Scientist: The target is the small ribosomal subunit protein eS6 from Methanococcus maripaludis, and the binder is an antibody Fv.

The target sequence is: MAFKVVVSDTKTGKSYQFETESTALIGKKIGDEISGSVVELEGYKLKITGGSDKCGFAMRHDIHGAMKMRVLLKEGPGYNVKEKGLRRRKSLRGNTISKDVTLINTKVVEYGSAPLGGEPESTE

The starting design is: VH: QITLKESGPTLVKPTQTLTLTCTFSGFSLSTNGIGISWIRQPPGKALEWLALIYRRDRKVNNPSLKSRLTVTKDTSKNQVVLTMTNMDPVDTATYYCARFGLPLAFDYWGQGTLVTVSS VL: DIQMTQSPSSLSTSVGDRVTITCRASQGVSNNLAWYQQKPGKAPKLLIYEASSLESGVASRFSGSGSGTDFTFTISSLQPEDVATYFCQQSSGLPWTFGQGTKLEIK

The predicted pose of the binder on its target:
């Protein structure tokens, strides 16, 4: 089992991609701070900002839990559901990291001494 | 079966350079997220973390000692080498190498080697 | 540096007793805390990682709890083979630091 972890450097606007098999991420939620040790960034603190599962469903900060849930979207200001197909395709993933999550987005909240750019997978 | 073993001199004189080798088996330093750390324990005292090295040459030294410490690796030989300059009698300790990363704790340790620094 | 202070520094108790050792960090370390057992002349052995997770192969009488600055290590029923020194260790801030140890003995 491996997670892809994207680390966003808000000072430079650059992003860096890492891979980890660490289980320390399981059970963490959007908004949690984690040690950069999970991606070999000692001294860094990272904040989980989001993620997605292998099917591409994004995690939602406002839905608690580790599981994908079917949610029927109902009316609201500026949201008109005219088509039954749109309702049946509203599977949403909760805010908690599980084994089904493959991509985890983070941002740097505390910098360590090692440069982020020593490893070559930048995305912007 | 995961093992680690420290080797090197057990006696050094003040001002000399200490070189210790950690030889490990049952895992590879090429595994993502696995690192090797050096930790020492003076007789009767608390453990002191010295350094950590990962496969991608990411290294971290204890700031209080970082000008004296060098950690290098030879992944093909499953070895990590600690070099510590300007040894002093206060550096007398048992030196351990230990695995870190999966989990984020030291899950496997070598048996340690006592290094005595005296004139 | 984050100082790790253990209490008590030594403890003598009877087989079957519940043992509690505390560890206080000078700064918050979240759950980045491990507990180790060290017998004389031996390397430390990992018991607990991430404050409360039991390492594989470690007896279930060992447990850990806490978060932030205050952590507790518990042996639910002391056994003769548990005579050792116990250390906490934080991995939240560099340099990583260890507690001074708690020496556990059986009367």
């Amino acid at each position: 089992m491996a997670f892809k972890v994207v680390v966003s450097d808000t000072k430079t606007g650059k992003s860096y991609q890492f891979e980890t098999e660490s289980t320390a991420l399981i059970g963490k939620k959007i908004g949690d701070e984690i040690s950069g040790s999970v991606v070999e960034l000692e001294g860094y603190k990272l904040k989980i900002t989001g993620g997605s599962d292998k099917c591409g469903f994004a995690m939602r900060h406002d839905i608690h839990g580790a599981m994908k849930m079917r949610v029927l979207l109902k009316e609201g200001p500026g949201y008109n559901v005219k088509e039954k197909g749109l309702r049946r395709r509203k599977s949403l993933r909760g805010n908690t990291i599980s084994k089904d999550v493959t991509l985890i987005n983070t941002k740097v909240v505390e910098y360590g001494s090692a440069p982020l750019g020593g490893e070559p997978e930048s995305t912007e | 079966q995961i093992t680690l073993k420290e080797s090197g001199p057990t006696l050094v004189k003040p001002t000399q350079t200490l070189t210790l080798t950690c030889t490990f088996s049952g895992f590879s330093l090429s595994t993502n997220g696995i690192g090797i750390s050096w930790i020492r324990q003076p007789p009767g005292k608390a453990l002191e973390w010295l350094a950590l090295i990962y496969r991608r040459d990411r290294k971290v030294n204890n700031p209080s000692l970082k000008s004296r410490l060098t950690v290098t690796k030879d992944t093909s030989k499953n070895q990590v080498v600690l070099t510590m300059t300007n040894m002093d009698p206060v550096d007398t300790a048992t030196y351990y190498c230990a695995r870190f990363g999966l989990p984020l704790a030291f899950d496997y340790w070598g048996q340690g080697t006592l290094v005595t620094v005296s004139s | 540096d984050i100082q790790m202070t253990q209490s008590p520094s030594s403890l003598s108790t009877s087989v079957g007793d519940r043992v509690t050792i505390t560890c206080r960090a000078s700064q918050g370390v979240s759950n980045n805390l491990a507990w180790y057992q060290q017998k004389p002349g031996k390397a430390p052995k990992l018991l607990i990682y991430e404050a409360s997770s039991l390492e594989s192969g470690v007896a279930s009488r060992f447990s850990g709890s806490g978060s932030g600055t205050d952590f507790t290590f518990t042996i639910s029923s002391l056994q003769p083979e548990d005579v050792a020194t116990y250390f906490c260790q934080q991995s939240s801030g560099l340099p990583w630091t260890f507690g001074q140890g708690t020496k556990l003995e059986i009367k």

What is the site like?

Colleague: It spans helix, strand and loop residues, including acidic E19, E33, E40 and E42, small S22, A24 and S37, and basic K45. The structures and binding effects here are all computed predictions, not experimental measurements. H: and L: mark the binder's heavy and light chains, target residues have no prefix, and numbering is sequential along each chain.

Scientist: In H:G33Y/H:R56K, the CDR-H1 glycine being replaced hydrogen-bonds to E40 through its backbone, while the CDR-H2 arginine only grazes E119. Is this a better or a worse binder?

Colleague: A far worse one, by prediction. No reliable pose emerges. Tyrosine may crowd the backbone's approach to E40, but the two mutations aren't separated.

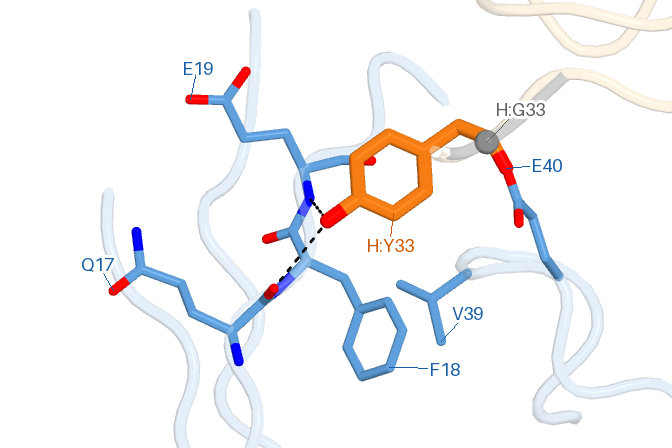
H:G33Y near E19, V39 and E40, with the old binder laid onto the new pose, the old side chain gray, the new one orange and target residues blue. These views use one predicted model apiece and draw its polar contacts as dashes; the text follows the consensus of the predictions, so the two can differ.

Scientist: Suppose L:S30N/L:S92F were present. L:S30 has no stable contact, and L:S92 in CDR-L3 hydrogen-bonds to K45 through both backbone and side chain. Would binding be poorer?

Colleague: Yes, it is predicted to be poorer. L:N30 bonds to the E33 backbone, while L:F92 keeps the backbone bond and rests against K45. Losing the serine's hydroxyl bond may matter, though either mutation could be responsible.

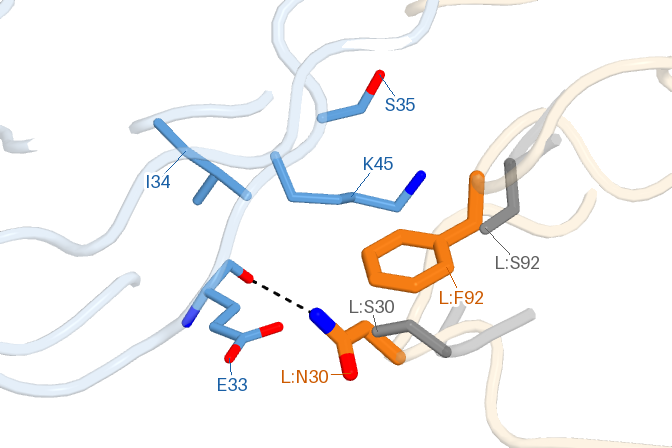
L:S30N/L:S92F with E33, I34, S35 and K45.

Scientist: H:R58 lies against E40, H:L102 against E21 and S22, and L:E50 against A24. Is it true that H:R58F/H:L102N/L:E50W binds more poorly than the start?

Colleague: Yes, far more poorly in the predictions, with no dependable placement. Two new aromatic rings and a polar replacement for leucine may spoil the fit.

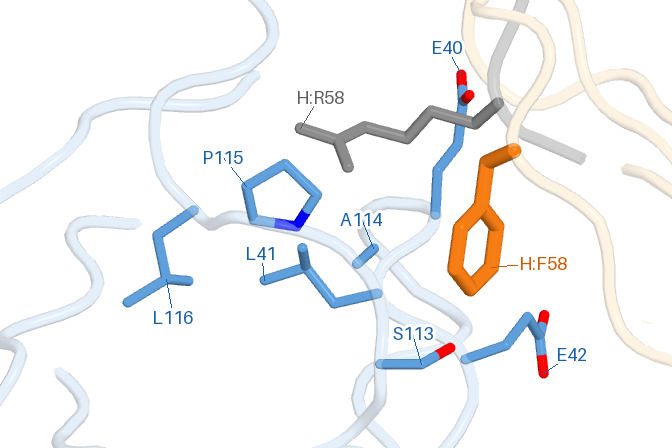
H:R58F near E40, L41, E42 and P115.

Scientist: H:G33K/L:E50S changes the glycine bonded to E40 and the CDR-L2 glutamate touching A24. Should I expect a boost?

Colleague: No, expect a steep decline. The pose is uncertain. Lysine might seem suited to an acidic patch, but position 33 may lack room for it, and L:E50S could also contribute.

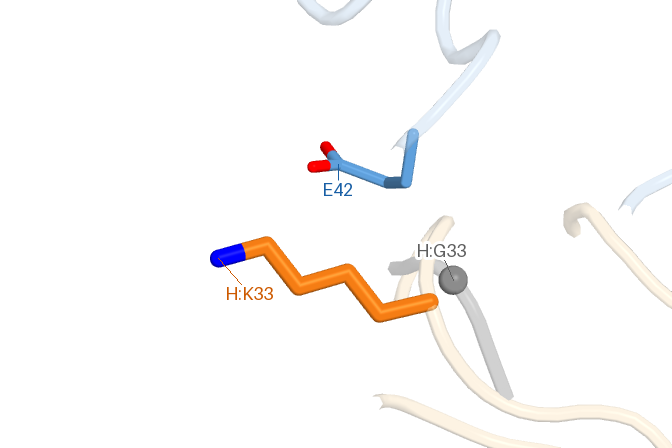
H:G33K with E42, the old binder laid onto the new pose.

Scientist: H:G33H/L:S91Q replaces that glycine again, plus a serine that brushes S35 and S37. Would it outcompete the start?

Colleague: No, it is predicted to lose. Histidine keeps the E40 backbone bond and adds contacts with E19, T20, V39 and E40, while glutamine bonds to S37. However, H:L102 loses its packing with S22, L:L94 with E42, and L:S92 its side-chain bond to K45. Accommodating larger residues may unsettle the rest of the interface.

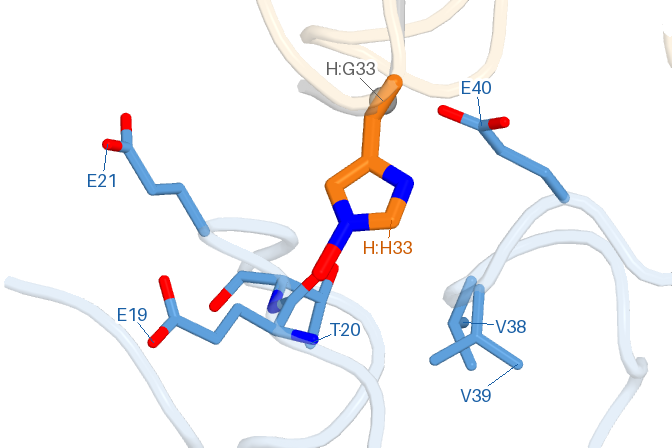
H:G33H among E19, T20, V39 and E40.

Scientist: H:Y54 in CDR-H2 sits against E40 and E42 and hydrogen-bonds to E42. Does H:Y54K make a better or a worse binder?

Colleague: A better one, as modelled. Lysine forms a salt bridge with E42, bonds to the S37 backbone and still touches E40, which gains a salt bridge from H:R55. Positive charge beside these glutamates apparently outweighs losing the L:S92 bonds to K45 and the L:W96 packing against E42. This becomes the best design so far.

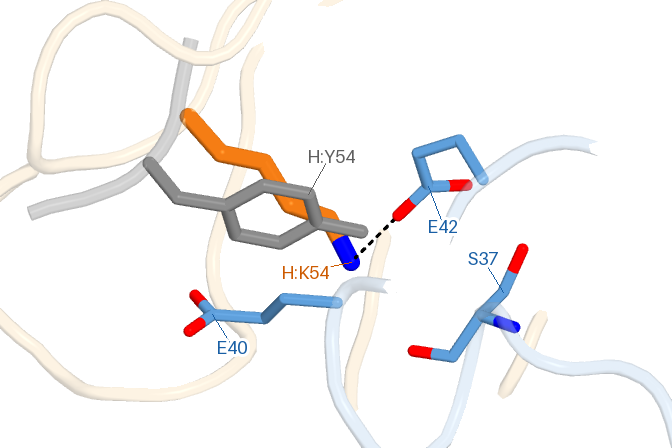
H:Y54K with S37, E40 and E42.

Scientist: Suppose we add H:R55N/H:L102V/H:L104H. The arginine pairs with E40, while in CDR-H3, H:L102 touches S22 and H:L104 touches A24, S37 and V38. Would binding suffer?

Colleague: Yes, predicted binding is far poorer, and no convincing complex forms. Removing a salt bridge while reshaping two hydrophobic contacts could explain it, though their shares are unknown.

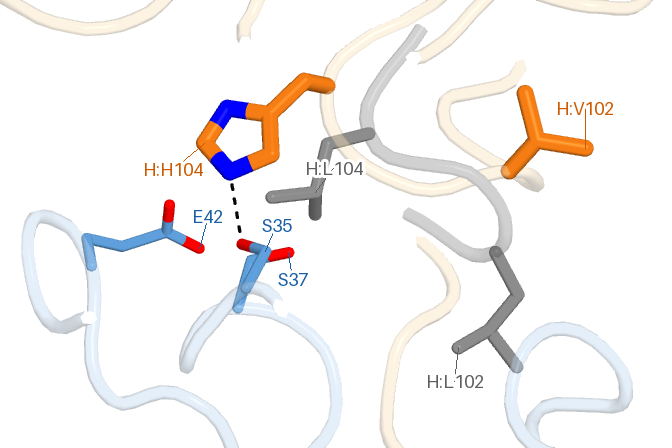
H:L102V/H:L104H with S35, S37 and E42, the old binder laid onto the new pose.

Scientist: H:S30 in CDR-H1 makes no lasting target contact. Is it true that H:S30D binds more poorly than the best design so far?

Colleague: Yes, according to the prediction. Aspartate makes no lasting contact either, but H:K54 loses its S37 bond and E40 packing, and H:R58 its bond to the E40 backbone. The effect looks indirect, perhaps from adding negative charge near an acidic surface.

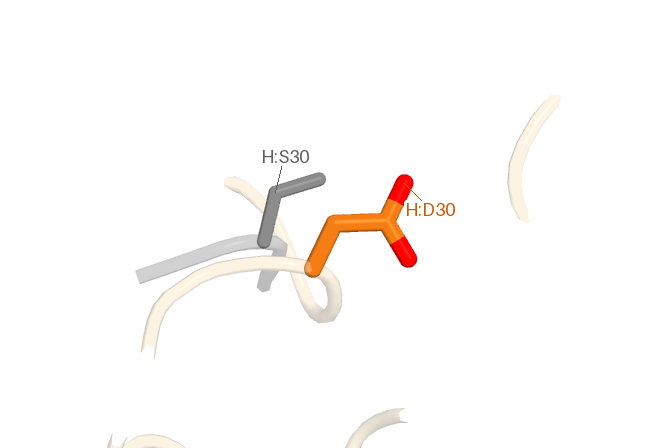
H:S30D, with no target residue close enough to draw.

Scientist: H:N32 bonds to the E19 backbone, H:K54 engages S37, E40 and E42, and L:S92 now only skims S35 and K45. Should I expect H:N32F/H:K54Y/L:S92D to boost binding?

Colleague: No, expect a large drop. There is no trustworthy pose, but losing both the asparagine's hydrogen bond and the lysine's salt bridge is a plausible cause.

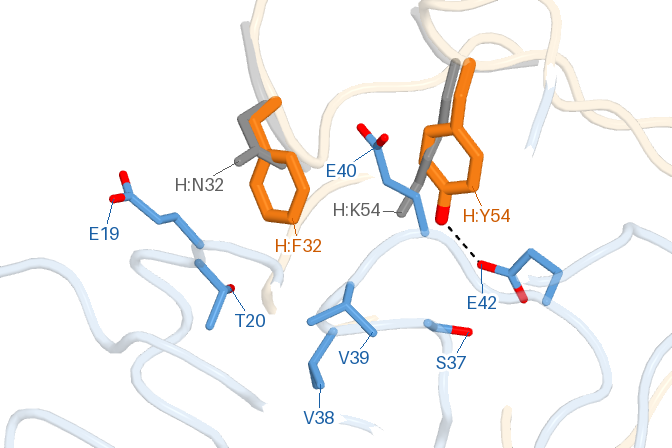
H:N32F/H:K54Y near E19, S37, E40 and E42.

Scientist: Would H:N32I alone, replacing that partner of the E19 backbone, outcompete the best design so far?

Colleague: No, it is predicted to lose by a wide margin. Isoleucine hardly reaches E19 or E40, and hydrogen bonds from H:K54, H:R58 and L:E50 disappear too. The asparagine's amide probably anchors CDR-H1 in a way a hydrocarbon side chain cannot.

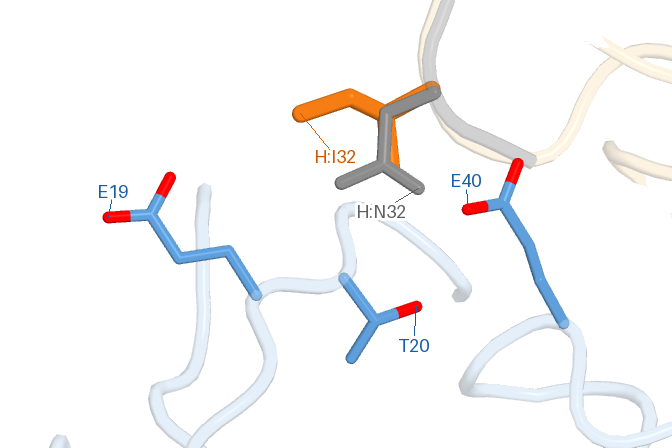
H:N32I with E19, T20 and E40.

Scientist: H:N32F/L:G93R changes the same asparagine and a CDR-L3 glycine with no regular contact. Better or worse?

Colleague: Much worse in the predictions, without a settled pose. That fits a need for the E19 backbone bond, although L:G93R may do its own damage.

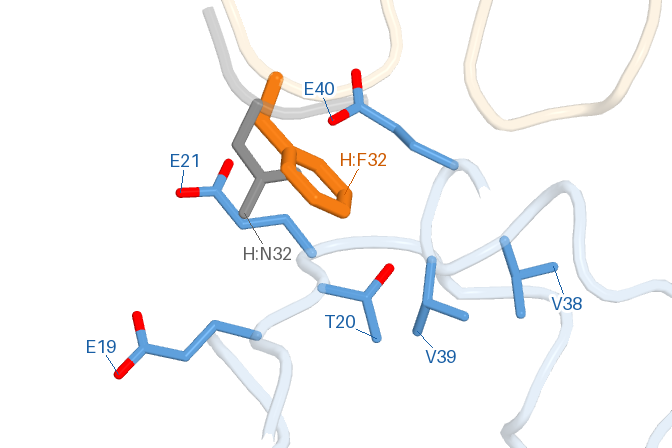
H:N32F near E19, T20, E21 and E40.

Scientist: Suppose L:Y49H were present, replacing a framework tyrosine that grazes T23. Would the binder be poorer?

Colleague: No, it is predicted to be about as good. Histidine has no stable contact. Bonds from H:K54 to S37 and L:E50 to T23 go, while others form with S22 and E33, so the changes may cancel. The tyrosine stays.

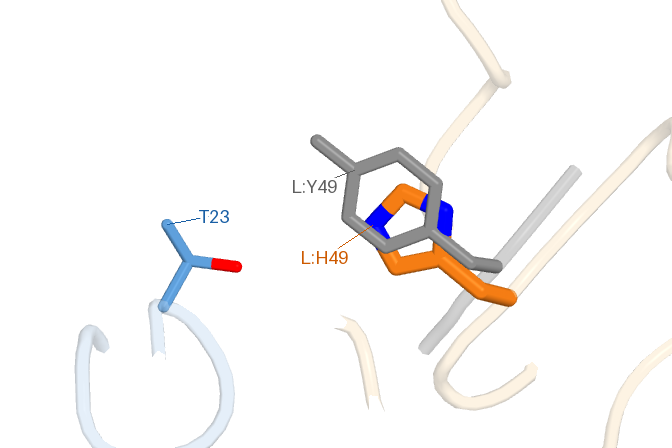
L:Y49H beside T23.

Scientist: H:K54Y/L:W96Y replaces the lysine engaging S37, E40 and E42, and a CDR-L3 tryptophan in faint contact with S37 and E42. Is it true that this mutant binds more poorly?

Colleague: No, computed binding is comparable. H:Y54 hydrogen-bonds to E42, and L:Y96 to both S37 and E42. Since tyrosine at H:54 was otherwise less favorable than lysine, the new light-chain hydroxyl probably offsets the lost salt bridges to E40 and E42. This pair isn't carried forward.

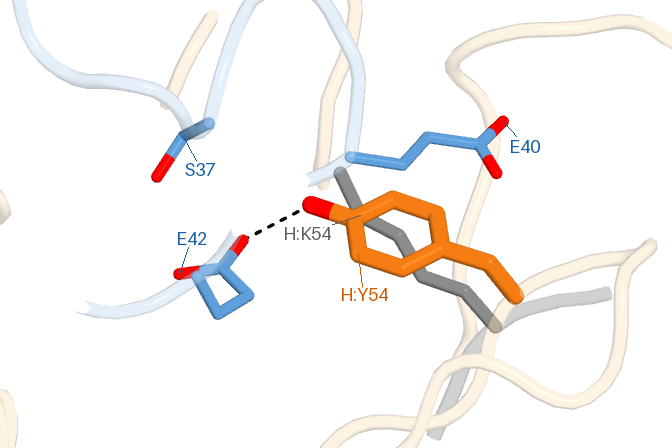
H:K54Y with S37, E40 and E42.

Scientist: Consider H:R56K/L:S92F/L:W96Y. The arginine has no persistent contact, the serine skims S35 and K45, and the tryptophan skims S37 and E42. Should I expect a boost?

Colleague: Yes, a boost is predicted, and all three mutations are kept. L:F92 lies against E33, I34 and K45, L:Y96 bonds to S37, and H:K56 remains unengaged. The light-chain pair probably helps by turning marginal contacts into close ones. Still, no mutation is isolated, and L:S92F appeared earlier in a losing mutant, where it replaced a serine that bonded to K45.

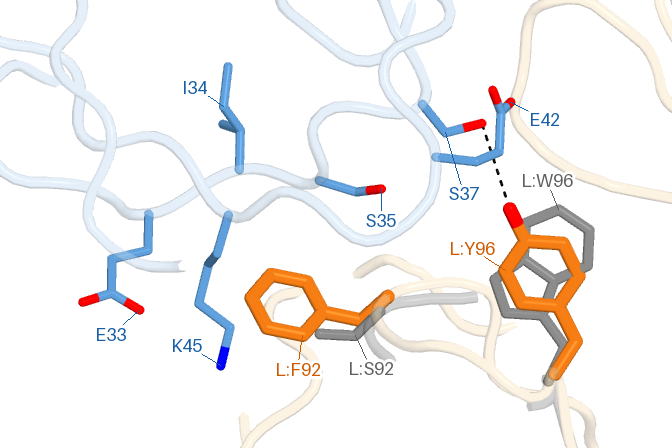
L:S92F/L:W96Y with E33, I34, S37, E42 and K45.

Scientist: H:K54 now bonds to S37, touches E40 and pairs with E42. H:R58 touches E40 and bonds to its backbone. Would H:K54R/H:R58I outcompete this design?

Colleague: Plausibly, with a slight predicted edge. H:R54 retains the E42 salt bridge, E40 packing and a bond to S37, while H:I58 touches E40 without the backbone bond. The contacts don't clearly explain the small gain. Both mutations join the best design so far.

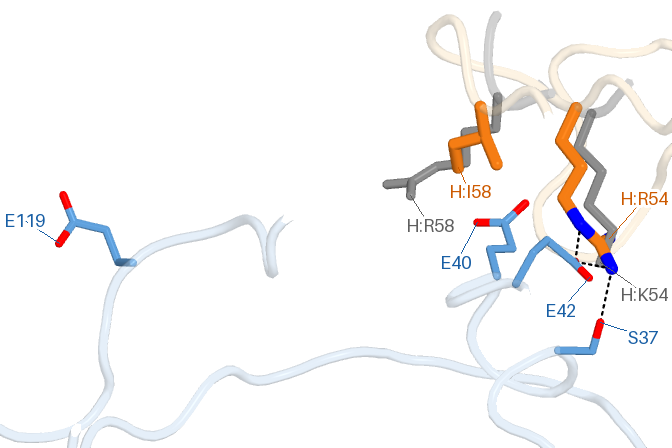
H:K54R/H:R58I with S37, E40, E42 and E119.

Scientist: H:I58 touches E40, L:F92 covers E33, I34 and K45, and L:Y96 bonds to S37 and E42. Does H:I58R/L:F92D/L:Y96W make the binder better or worse?

Colleague: Neither; predicted binding stays comparable. H:R58 bonds to the E40 backbone, L:D92 makes a backbone bond and a salt bridge to K45, and L:W96 rests against E42. Charge pairing may compensate for lost packing and hydroxyl bonds. The best design so far is unchanged.

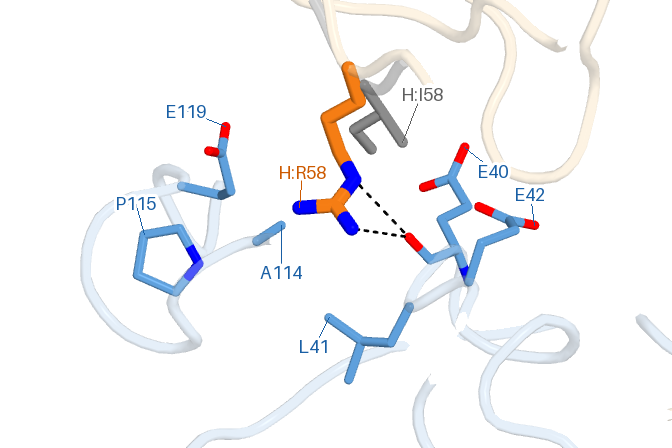
H:I58R near E40, L41, E42 and E119.

Scientist: Suppose H:R54T/H:R55K/L:F92I were present. The arginines form salt bridges with E42 and E40 respectively, and the phenylalanine meets E33, I34 and K45. Would binding be poorer?

Colleague: Yes, far poorer as modelled, with no reliable arrangement. Threonine is short and uncharged, so losing the E42 salt bridge is a reasonable suspect, but the other mutations may contribute.

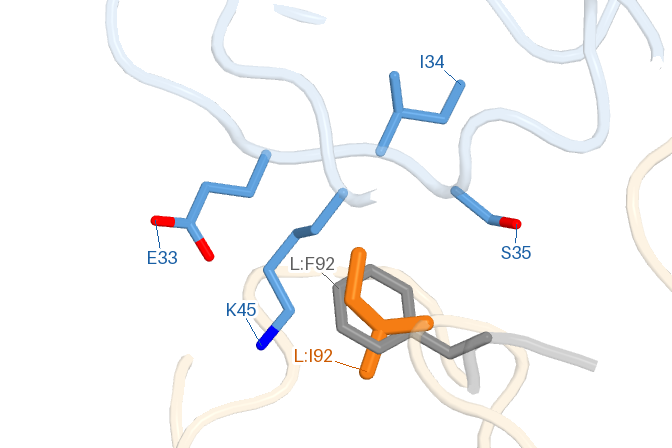
L:F92I with E33, I34, S35 and K45.

Scientist: H:R54Y/H:I58Y/L:F92D replaces the arginine paired with E42, the isoleucine against E40 and that same phenylalanine. Is it true that this binds more poorly?

Colleague: Yes, the predicted loss is large, and the pose is unresolved. H:Y54 and L:D92 have each appeared in mutants that held their ground, so the trouble may be the bulky ring at H:58 or the combination.

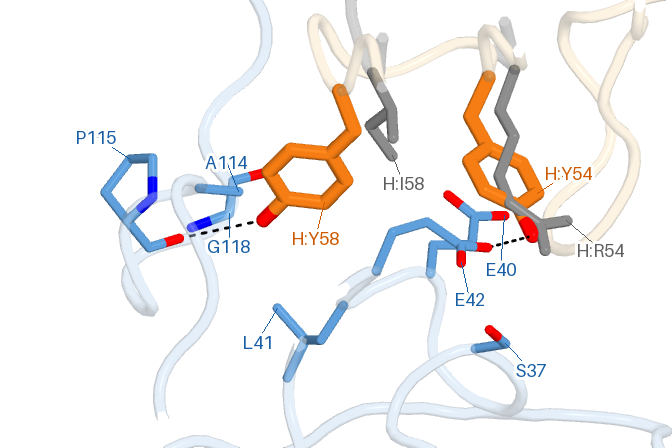
H:R54Y/H:I58Y near S37, E40, L41 and E42.

Scientist: Which design is best overall?

Colleague: The one carrying H:Y54R/H:R56K/H:R58I/L:S92F/L:W96Y relative to the start. It is predicted to bind far better than the starting design, with a confidently modelled interface.

Its sequence is: VH: QITLKESGPTLVKPTQTLTLTCTFSGFSLSTNGIGISWIRQPPGKALEWLALIRRKDIKVNNPSLKSRLTVTKDTSKNQVVLTMTNMDPVDTATYYCARFGLPLAFDYWGQGTLVTVSS VL: DIQMTQSPSSLSTSVGDRVTITCRASQGVSNNLAWYQQKPGKAPKLLIYEASSLESGVASRFSGSGSGTDFTFTISSLQPEDVATYFCQQSFGLPYTFGQGTKLEIK

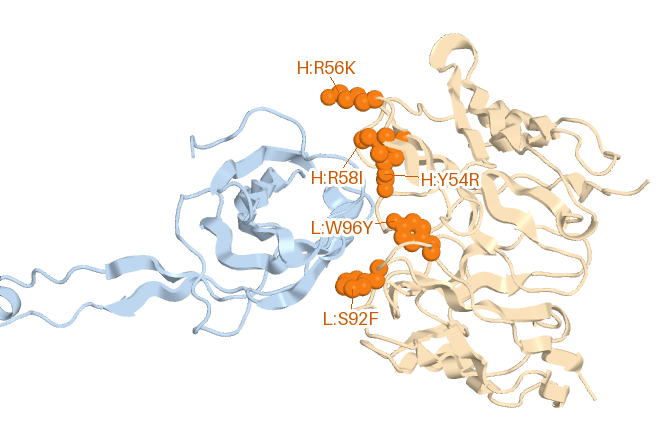
The whole final complex, with the target pale blue, the binder pale orange and side chains that differ from the start as orange spheres.

Scientist: What does this target want from a binder?

Colleague: The predictions favor positive charge facing E40 and E42: arginine or lysine at H:54, reaching E42 and S37, with arginine at H:55 pairing with E40. Beside them, they favor asparagine at H:32 for the E19 backbone and glycine at H:33, whose own backbone meets E40. The evidence is most direct for H:54 and H:32, which were each changed alone.

In the light chain, they favor tyrosine at L:96, offering a hydroxyl to S37 and E42, together with phenylalanine at L:92 against E33, I34 and K45. Aspartate at L:92 is a comparable alternative in one combination. Hydrophobic side chains complete the best modelled interface: H:I58 against E40, H:L52, H:V60 and L:L94 around E42, H:L102 at S22, and H:L104 at S37 and V38.

The predictions argue against hydrophobic replacements at H:32 and an acidic residue at H:30. Large side chains at H:33, aromatic rings at H:58 and replacements for H:R55 or the CDR-H3 leucines also look risky, though those warnings all come from mutants with several changes at once.